Designing a minibinder against a DUF5675 protein

The target is a DUF5675 domain-containing protein from an unclassified member of the Caudoviricetes, the tailed phages. The site of interest combines strands, a helical stretch rich in acidic residues, and several loops.

The target sequence is: MFKQYLDYAVGCLLRPSDDILTQDLTEEDEILDNDRLVRLLRTYKKDGTVGDLVFPCGESLKALERPWLNNKKSESCIPEGLYAVALRDSPIVERTSKGKYKKGYEIVAVPDRTFIMFHIGNYVRNSDGCVLTGTTEGESDGLPAVWSSAVAFDKFMSLMEKHKITHIHIEEQA

The starting binder, 77 residues long, is: DRAKEIALRNARNLAKRGESLKKIIEMIFLTYYVVSPKYSEEKIREARREVKRWVKEKGRKVTPEELVEEAERVLNQ

Predicted structure:
């Protein structure tokens, strides 16, 4: 009778993995590396979100996302926080780059979202929650936009590789 | 606090995806290091070692909640 609520905890339990059980967890086997972090500094607007992508060197690009709509699939930008990023095959990156890139970077483990990519696009409607790259910000028909998205994406891919970026920190611009 | 909130959310999501305990602990401490400026790198490294040791000594499964609570406890000693 009292054992029923223990079942709720079992589904969330973490076992020591084979990595921990079979490998030495010395103090020097993991590196804290702020130099592999890109920052996305957002300004929220009614019909979109504009931002600055800031790399460790201080170099930056513009970003465009959907407005914040409570993480609603296909309609909202993703929640603020810290996420891992990983290079993967991506049909949307391949299509939007006209075959120049077969792979792009995914922001992984987003709550209730999948396949959140960086890719080319000038307008909010080009994103289903993905992050679009630009060289400058602007407006089109009263909506936020970014310009020269393909040029910016080339630079984004180069900077991600140059700095060996592993994580993104997303926060509101101060 | 905001670092704890983000760390807990990430730990839960990584656990749901089947990520290793080592990767989850790494993400927790990276979150504290990046999001909360009050902890030195040395303090973070020491706390991470202590939590890894604590997990090995537990002899049972741990939850994302337990990991983050222990991280908080060790970081604030």

In the starting complex, binder helix 1 lies against target E80, G81, L82, A109 and P111. Helix 2 covers the target strands at L82, H167 and H169, helix 3 meets target D29, E30 and L32, and the loop that follows reaches target R15. All structures and effects on binding described here come from prediction, with no laboratory measurement behind them. Each trial modifies the best design so far, called the working design, and is compared with it. Substitutions are always in the binder.

Trial 1 changes R to Q at position 9, in helix 1, and the variant behaves in prediction as a roughly equivalent binder. The arginine rests against target P111 and forms a hydrogen bond to the backbone of target E80. Glutamine keeps the packing and gives up the bond, which suggests that this bond matters little. The working design keeps R9.

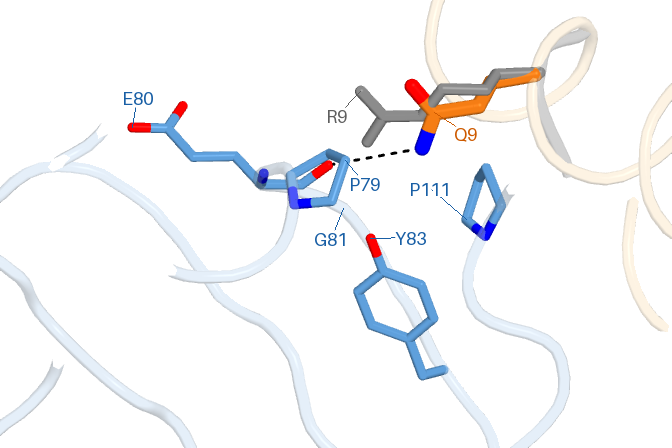
R to Q at position 9 is shown near target E80 and P111, with the old side chain gray, the new one orange and the target residues blue. These views use one predicted model apiece and draw its polar contacts as dashes; the description keeps to bonds found in a majority of the models.

Trial 2 combines I to Y at position 6, N to F at position 10 and K to I at position 61. In terms of predicted binding, the result is far inferior to the working design. Beforehand, binder I6 lies on target G81, binder N10 bonds to the backbone of target L82, and binder K61 touches target R15. Afterwards the binder cannot be placed with confidence. Two new aromatic rings may crowd helix 1 off the surface, but this trial cannot separate the three substitutions. None is kept.

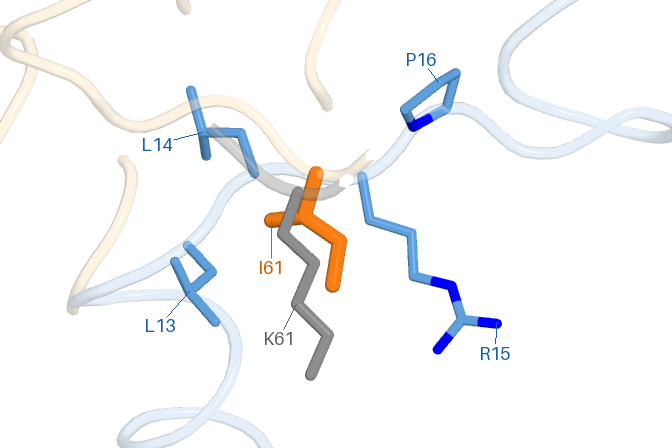
K to I at position 61 is shown beside target L13, L14, R15 and P16.

Trial 3 changes K to A at position 61, in the loop after helix 3, and the prediction places it above the working design. The lysine holds a positive charge close to that of target R15. Alanine still touches that arginine but is neutral, so relief of repulsion is the likely benefit. Elsewhere, binder R48 gains a salt bridge to target D29, binder V34 reaches target L82, and target I20 exchanges its contact with binder L21 for one with binder K52. This variant becomes the working design.

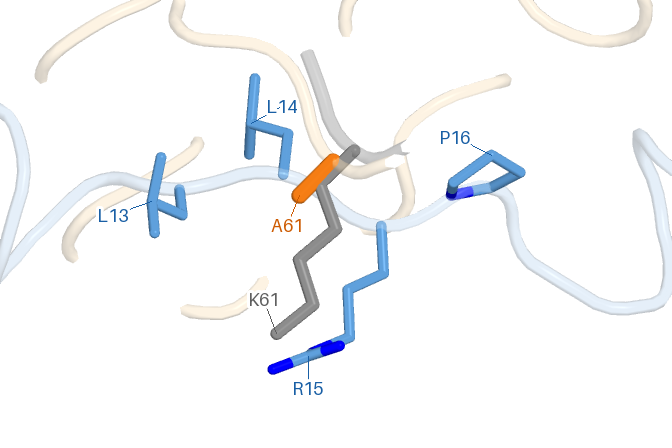
K to A at position 61 is shown with target R15 and its neighbours.

Trial 4 changes K to M at position 56, in helix 3. What this produces is essentially unaltered predicted binding. The lysine lies along target I20, L21 and L25 and bonds to the backbone of target Q23, whereas methionine retains only the contact with L25. Binder K52 and R53 also lose some packing. These contacts appear dispensable, a reminder that a well-connected side chain need not be an important one. K56 stays.

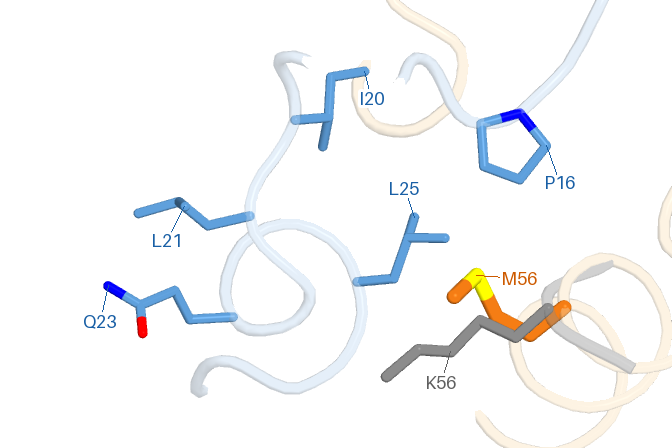
K to M at position 56 is shown among target I20, L21, Q23 and L25.

Trial 5 changes V to W at position 55, also in helix 3, and the complex is predicted to hold together less tightly. Valine sits against target P16, and tryptophan extends to target R15 and I20 as well. However, binder N13 loses its hydrogen bond to target A109, and binder V34 and K52 lose packing, although binder M27 gains target A84. The large ring may buy local contact at the expense of the overall fit. V55 stays.

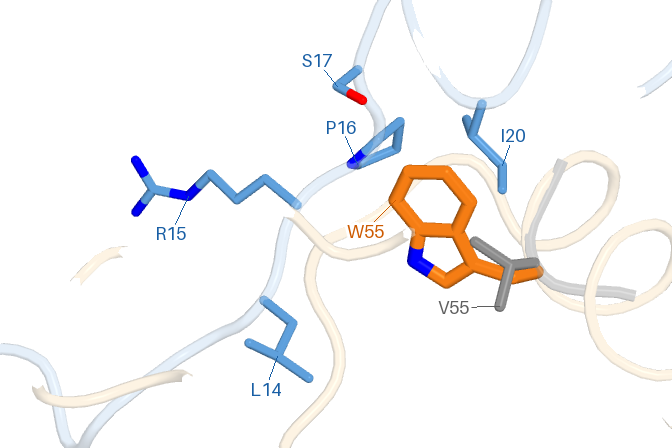
V to W at position 55 is shown near target R15, P16 and I20.

Trial 6 combines L to D at position 21, V to S at position 55 and A to V at position 61. With these, predicted binding weakens sharply. The original residues together cover the target loop at L14, R15 and P16. None of their replacements keeps a stable contact, the binder shifts, and its A15 and I24 come away from target L14. Putting charged and polar groups into a nonpolar patch is a plausible cause, though the individual effects are unknown. The variant is dropped.

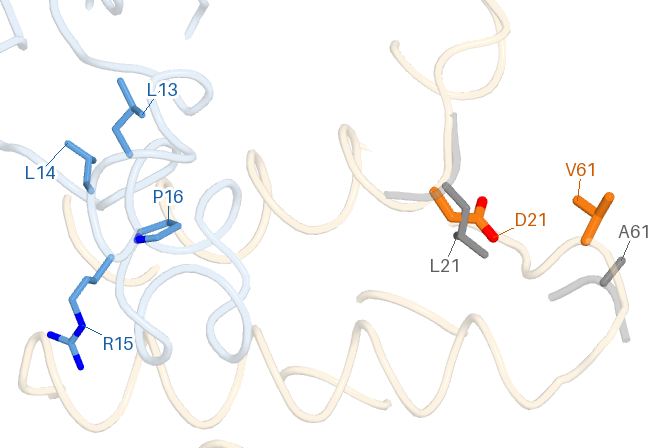
L to D at position 21 and A to V at position 61 are shown with target L13 through P16.

Trial 7 combines Y to A at position 33, R to E at position 48 and P to A at position 64. The variant is modelled as a severely compromised binder. In the working design, Y33 leans on target L32, R48 pairs with target D29 and bonds to the backbone of target E30, and P64 in helix 4 meets target C12 and L14. All three positions now lose lasting contact. Glutamate is probably repelled by the acidic stretch, but the lost packing could matter as much. The working design is unchanged.

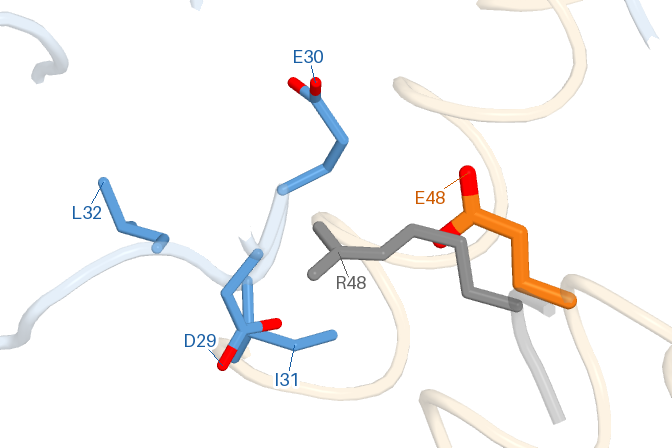
R to E at position 48 is shown beside target D29, E30, I31 and L32.

Trial 8 changes R to Q at position 2, near the start of helix 1, which is expected to make the binder inferior to the working design. Arginine forms a salt bridge with target E80, while neutral glutamine only grazes it. A new hydrogen bond from binder R45 to the backbone of target D29 apparently does not compensate. The charge pair seems useful, and R2 stays.

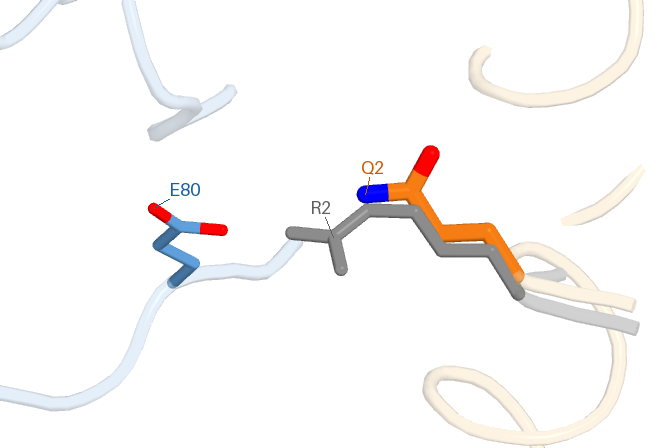
R to Q at position 2 is shown with target E80.

Trial 9 changes T to V at position 63, in the loop before helix 4, and the prediction places it far below the working design. Threonine only brushes target C12, L13 and L14, yet the valine variant has no reliable placement. The contacts do not explain this. One possibility is that the threonine hydroxyl stabilizes the start of helix 4, which valine could not do. T63 stays.

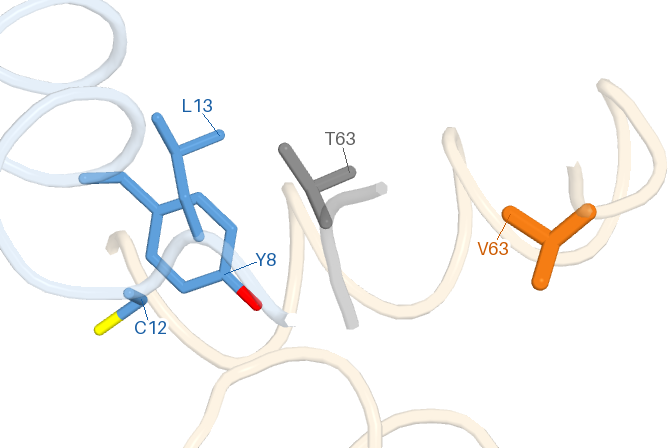
T to V at position 63 is shown near target Y8, C12 and L13, with the variant laid onto the earlier design's pose.

Trial 10 changes L to V at position 14, in helix 1. What this produces is much weaker predicted binding. The leucine makes only marginal contact with target A109, but with valine the arrangement of the complex becomes uncertain. Again the interface offers little explanation. Valine is shorter and less favorable in a helix, so the cost may lie within the binder's own fold. Binder L14 stays.

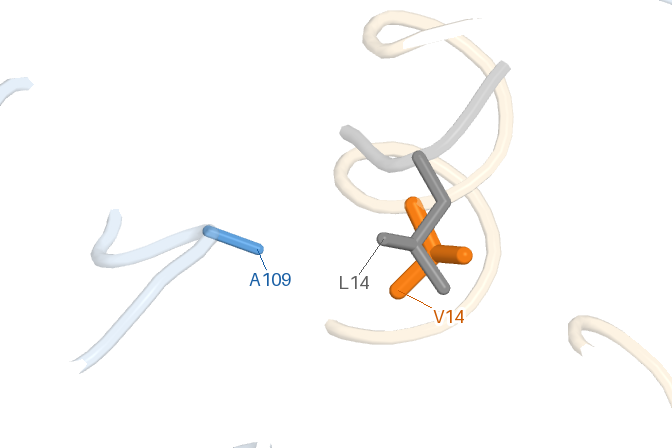
L to V at position 14 is shown with target A109.

Trial 11 combines Y to E at position 33, R to S at position 48 and P to T at position 64. The modelled complex binds far less tightly than that of the working design. Binder E33 scarcely reaches target L32, and S48 offers target D29 a hydrogen bond in place of a salt bridge. Binder T64 keeps the proline's packing and adds hydrogen bonds to the backbone of target C12, and other contacts appear elsewhere. As in trial 7, the losses at positions 33 and 48 are plausible causes, but neither is isolated. Nothing is carried forward.

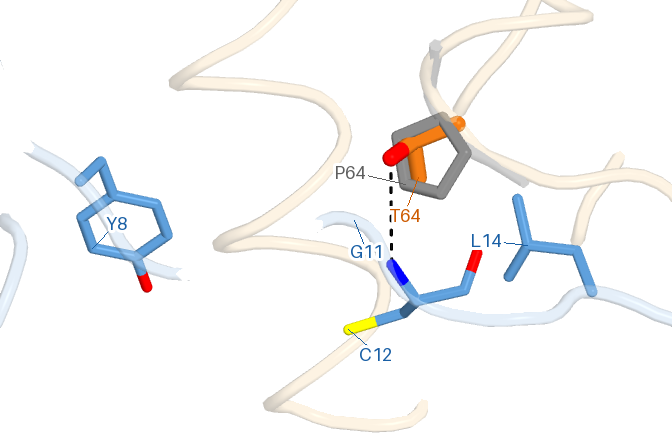
P to T at position 64 is shown near target Y8, G11, C12 and L14.

Trial 12 combines K to R at position 22, M to R at position 27 and R to K at position 48. With these, computed binding falls steeply. Beforehand, binder K22 touches target D19 and I20, M27 rests on target L82, and R48 engages target D29 and E30. The variant cannot be positioned reliably. Two of the substitutions preserve charge, so the new charge facing nonpolar target L82 is the natural suspect, though unproven. All three are discarded.

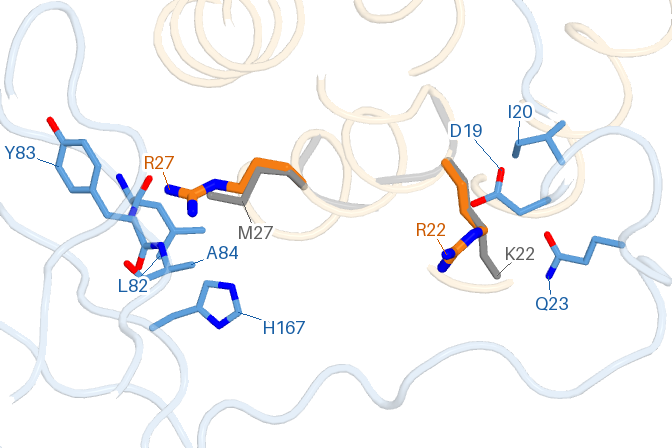
K to R at position 22 and M to R at position 27 are shown near target D19, I20, L82 and H167, with the variant laid onto the earlier design's pose.

Trial 13 changes N to F at position 10, in helix 1, and the variant behaves in prediction as a badly compromised binder. Phenylalanine cannot reproduce the asparagine's hydrogen bond to the backbone of target L82, and no dependable complex emerges. The lost bond, the added bulk or both may be responsible. This substitution alone could account for trial 2, although that does not clear the other two made there. N10 stays.

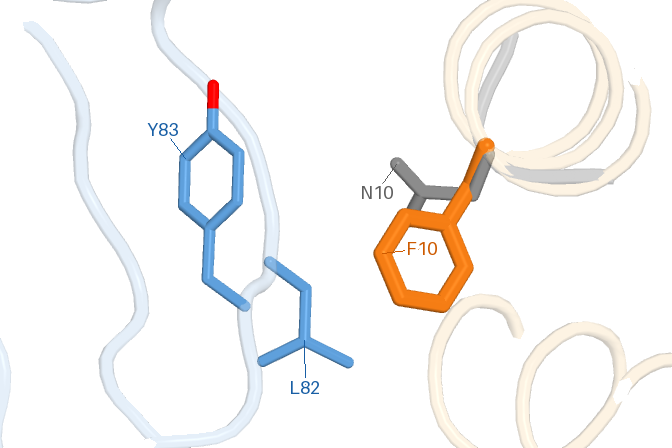
N to F at position 10 is shown beside target L82 and Y83, with the variant laid onto the earlier design's pose.

Trial 14 changes N to T at position 13, in helix 1, which is expected to make the binder superior to the working design. Asparagine bonds to the backbone of target A109 and touches target P111. Threonine simply nestles against A109, while binder R17 gains hydrogen bonds to the backbone of target V110 and R113. The more compact side chain may let the arginine, one turn along the helix, engage this loop better. This variant becomes the working design.

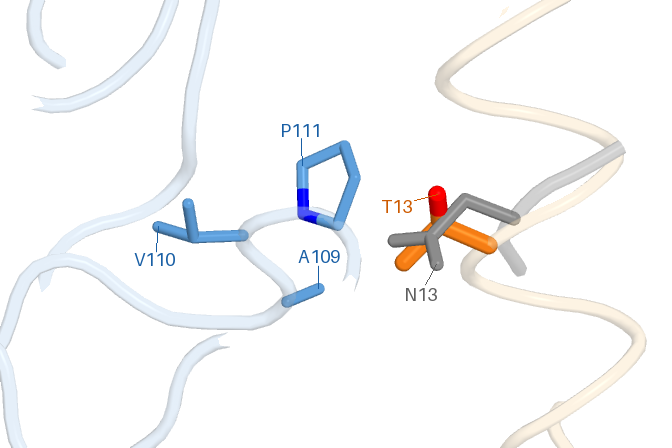
N to T at position 13 is shown with target A109, V110 and P111.

Trial 15 combines E to N at position 26, L to K at position 30 and E to K at position 41, and the prediction places it above the working design. In helix 2, N26 meets target I31, where glutamate had no stable partner. Binder K30 preserves the leucine's contacts with target L82 and H167, adds target I31, and bonds to the backbone of target E30 and I31. In helix 3, position 41 touches target L32 both before and after. Binder K22 leaves target D19 and forms a salt bridge with target E27, and binder R45 forms one with target D29. A more positive face probably suits this acidic stretch, but the credit belongs to the group. All three enter the working design.

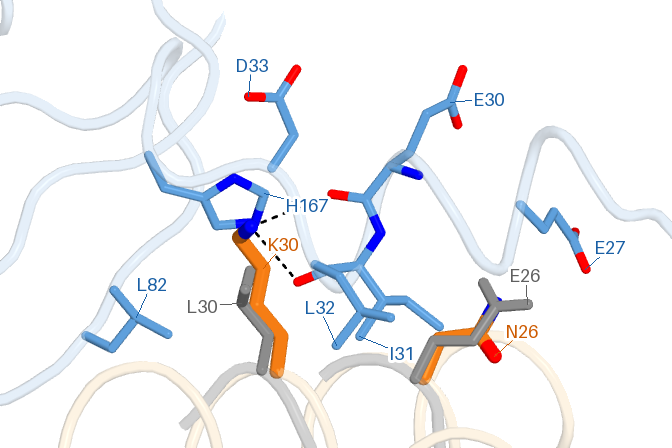
L to K at position 30 and E to N at position 26 are shown among target E27, E30, I31, L82 and H167.

Trial 16 changes T to N at position 13. What this reversal produces is weaker predicted binding. Asparagine recovers its bond to target A109 and its contact with target P111, but binder L14 loses its packing against A109, and binder R17 loses its bond to target R113. This supports the reading of trial 14 that position 13 acts partly through its neighbours. T13 stays.

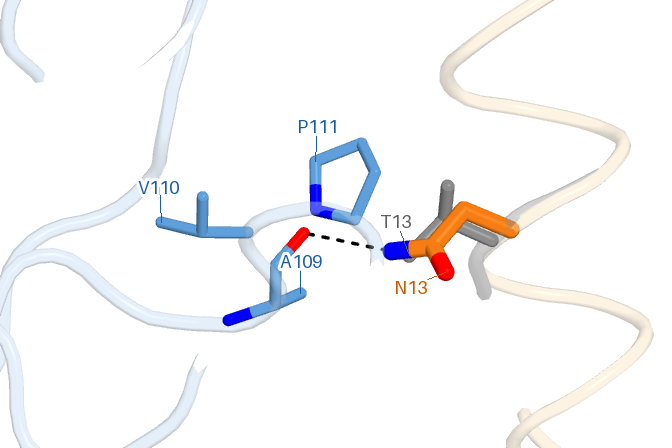
T to N at position 13 is shown with target A109, V110 and P111.

The best design overall is that of trial 15. It carries T13, N26, K30, K41 and A61, has a confidently modelled interface, and is predicted to bind far better than the starting binder.

Its sequence is: DRAKEIALRNARTLAKRGESLKKIINMIFKTYYVVSPKYSKEKIREARREVKRWVKEKGRAVTPEELVEEAERVLNQ

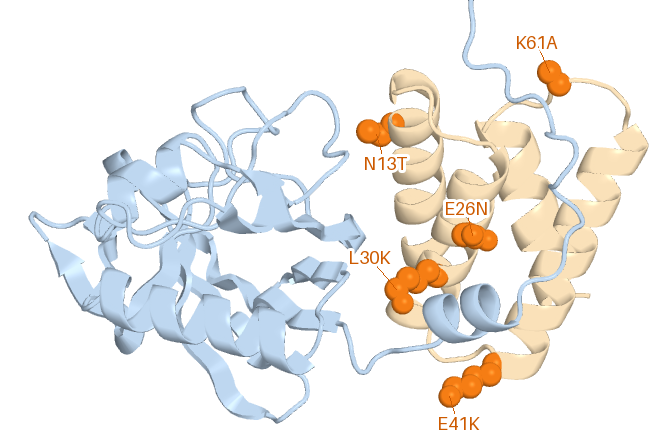
The whole final complex is shown with the target pale blue, the binder pale orange and the side chains that differ from the start as orange spheres.

Against this target, the predictions favor a helix 1 with a positive residue at position 2 for target E80, a small hydrogen-bonding residue at position 10 for the backbone of target L82, and threonine at position 13, with R17 engaging the target backbone at V110 and R113. On helices 2 and 3, the favored design presents nonpolar M27, Y33 and V34 to target L82, L32 and L37. Lysine at position 30 supplies both packing and backbone hydrogen bonds, while binder K22, R45, R48 and R49 answer the acidic target residues E27 through D29. For the target loop from L14 to P16, the predictions favor modest nonpolar side chains, namely binder L21, V55 and A61.

Positions 9 and 56 tolerate the substitutions tried. The predictions disfavor large aromatic rings at positions 10 and 55, lysine beside target R15, and valine in place of binder L14 or T63, however lightly those two touch the target. With less certainty, because the evidence comes from combined substitutions, they also disfavor acidic residues facing the acidic stretch and charges at binder positions 21 and 27.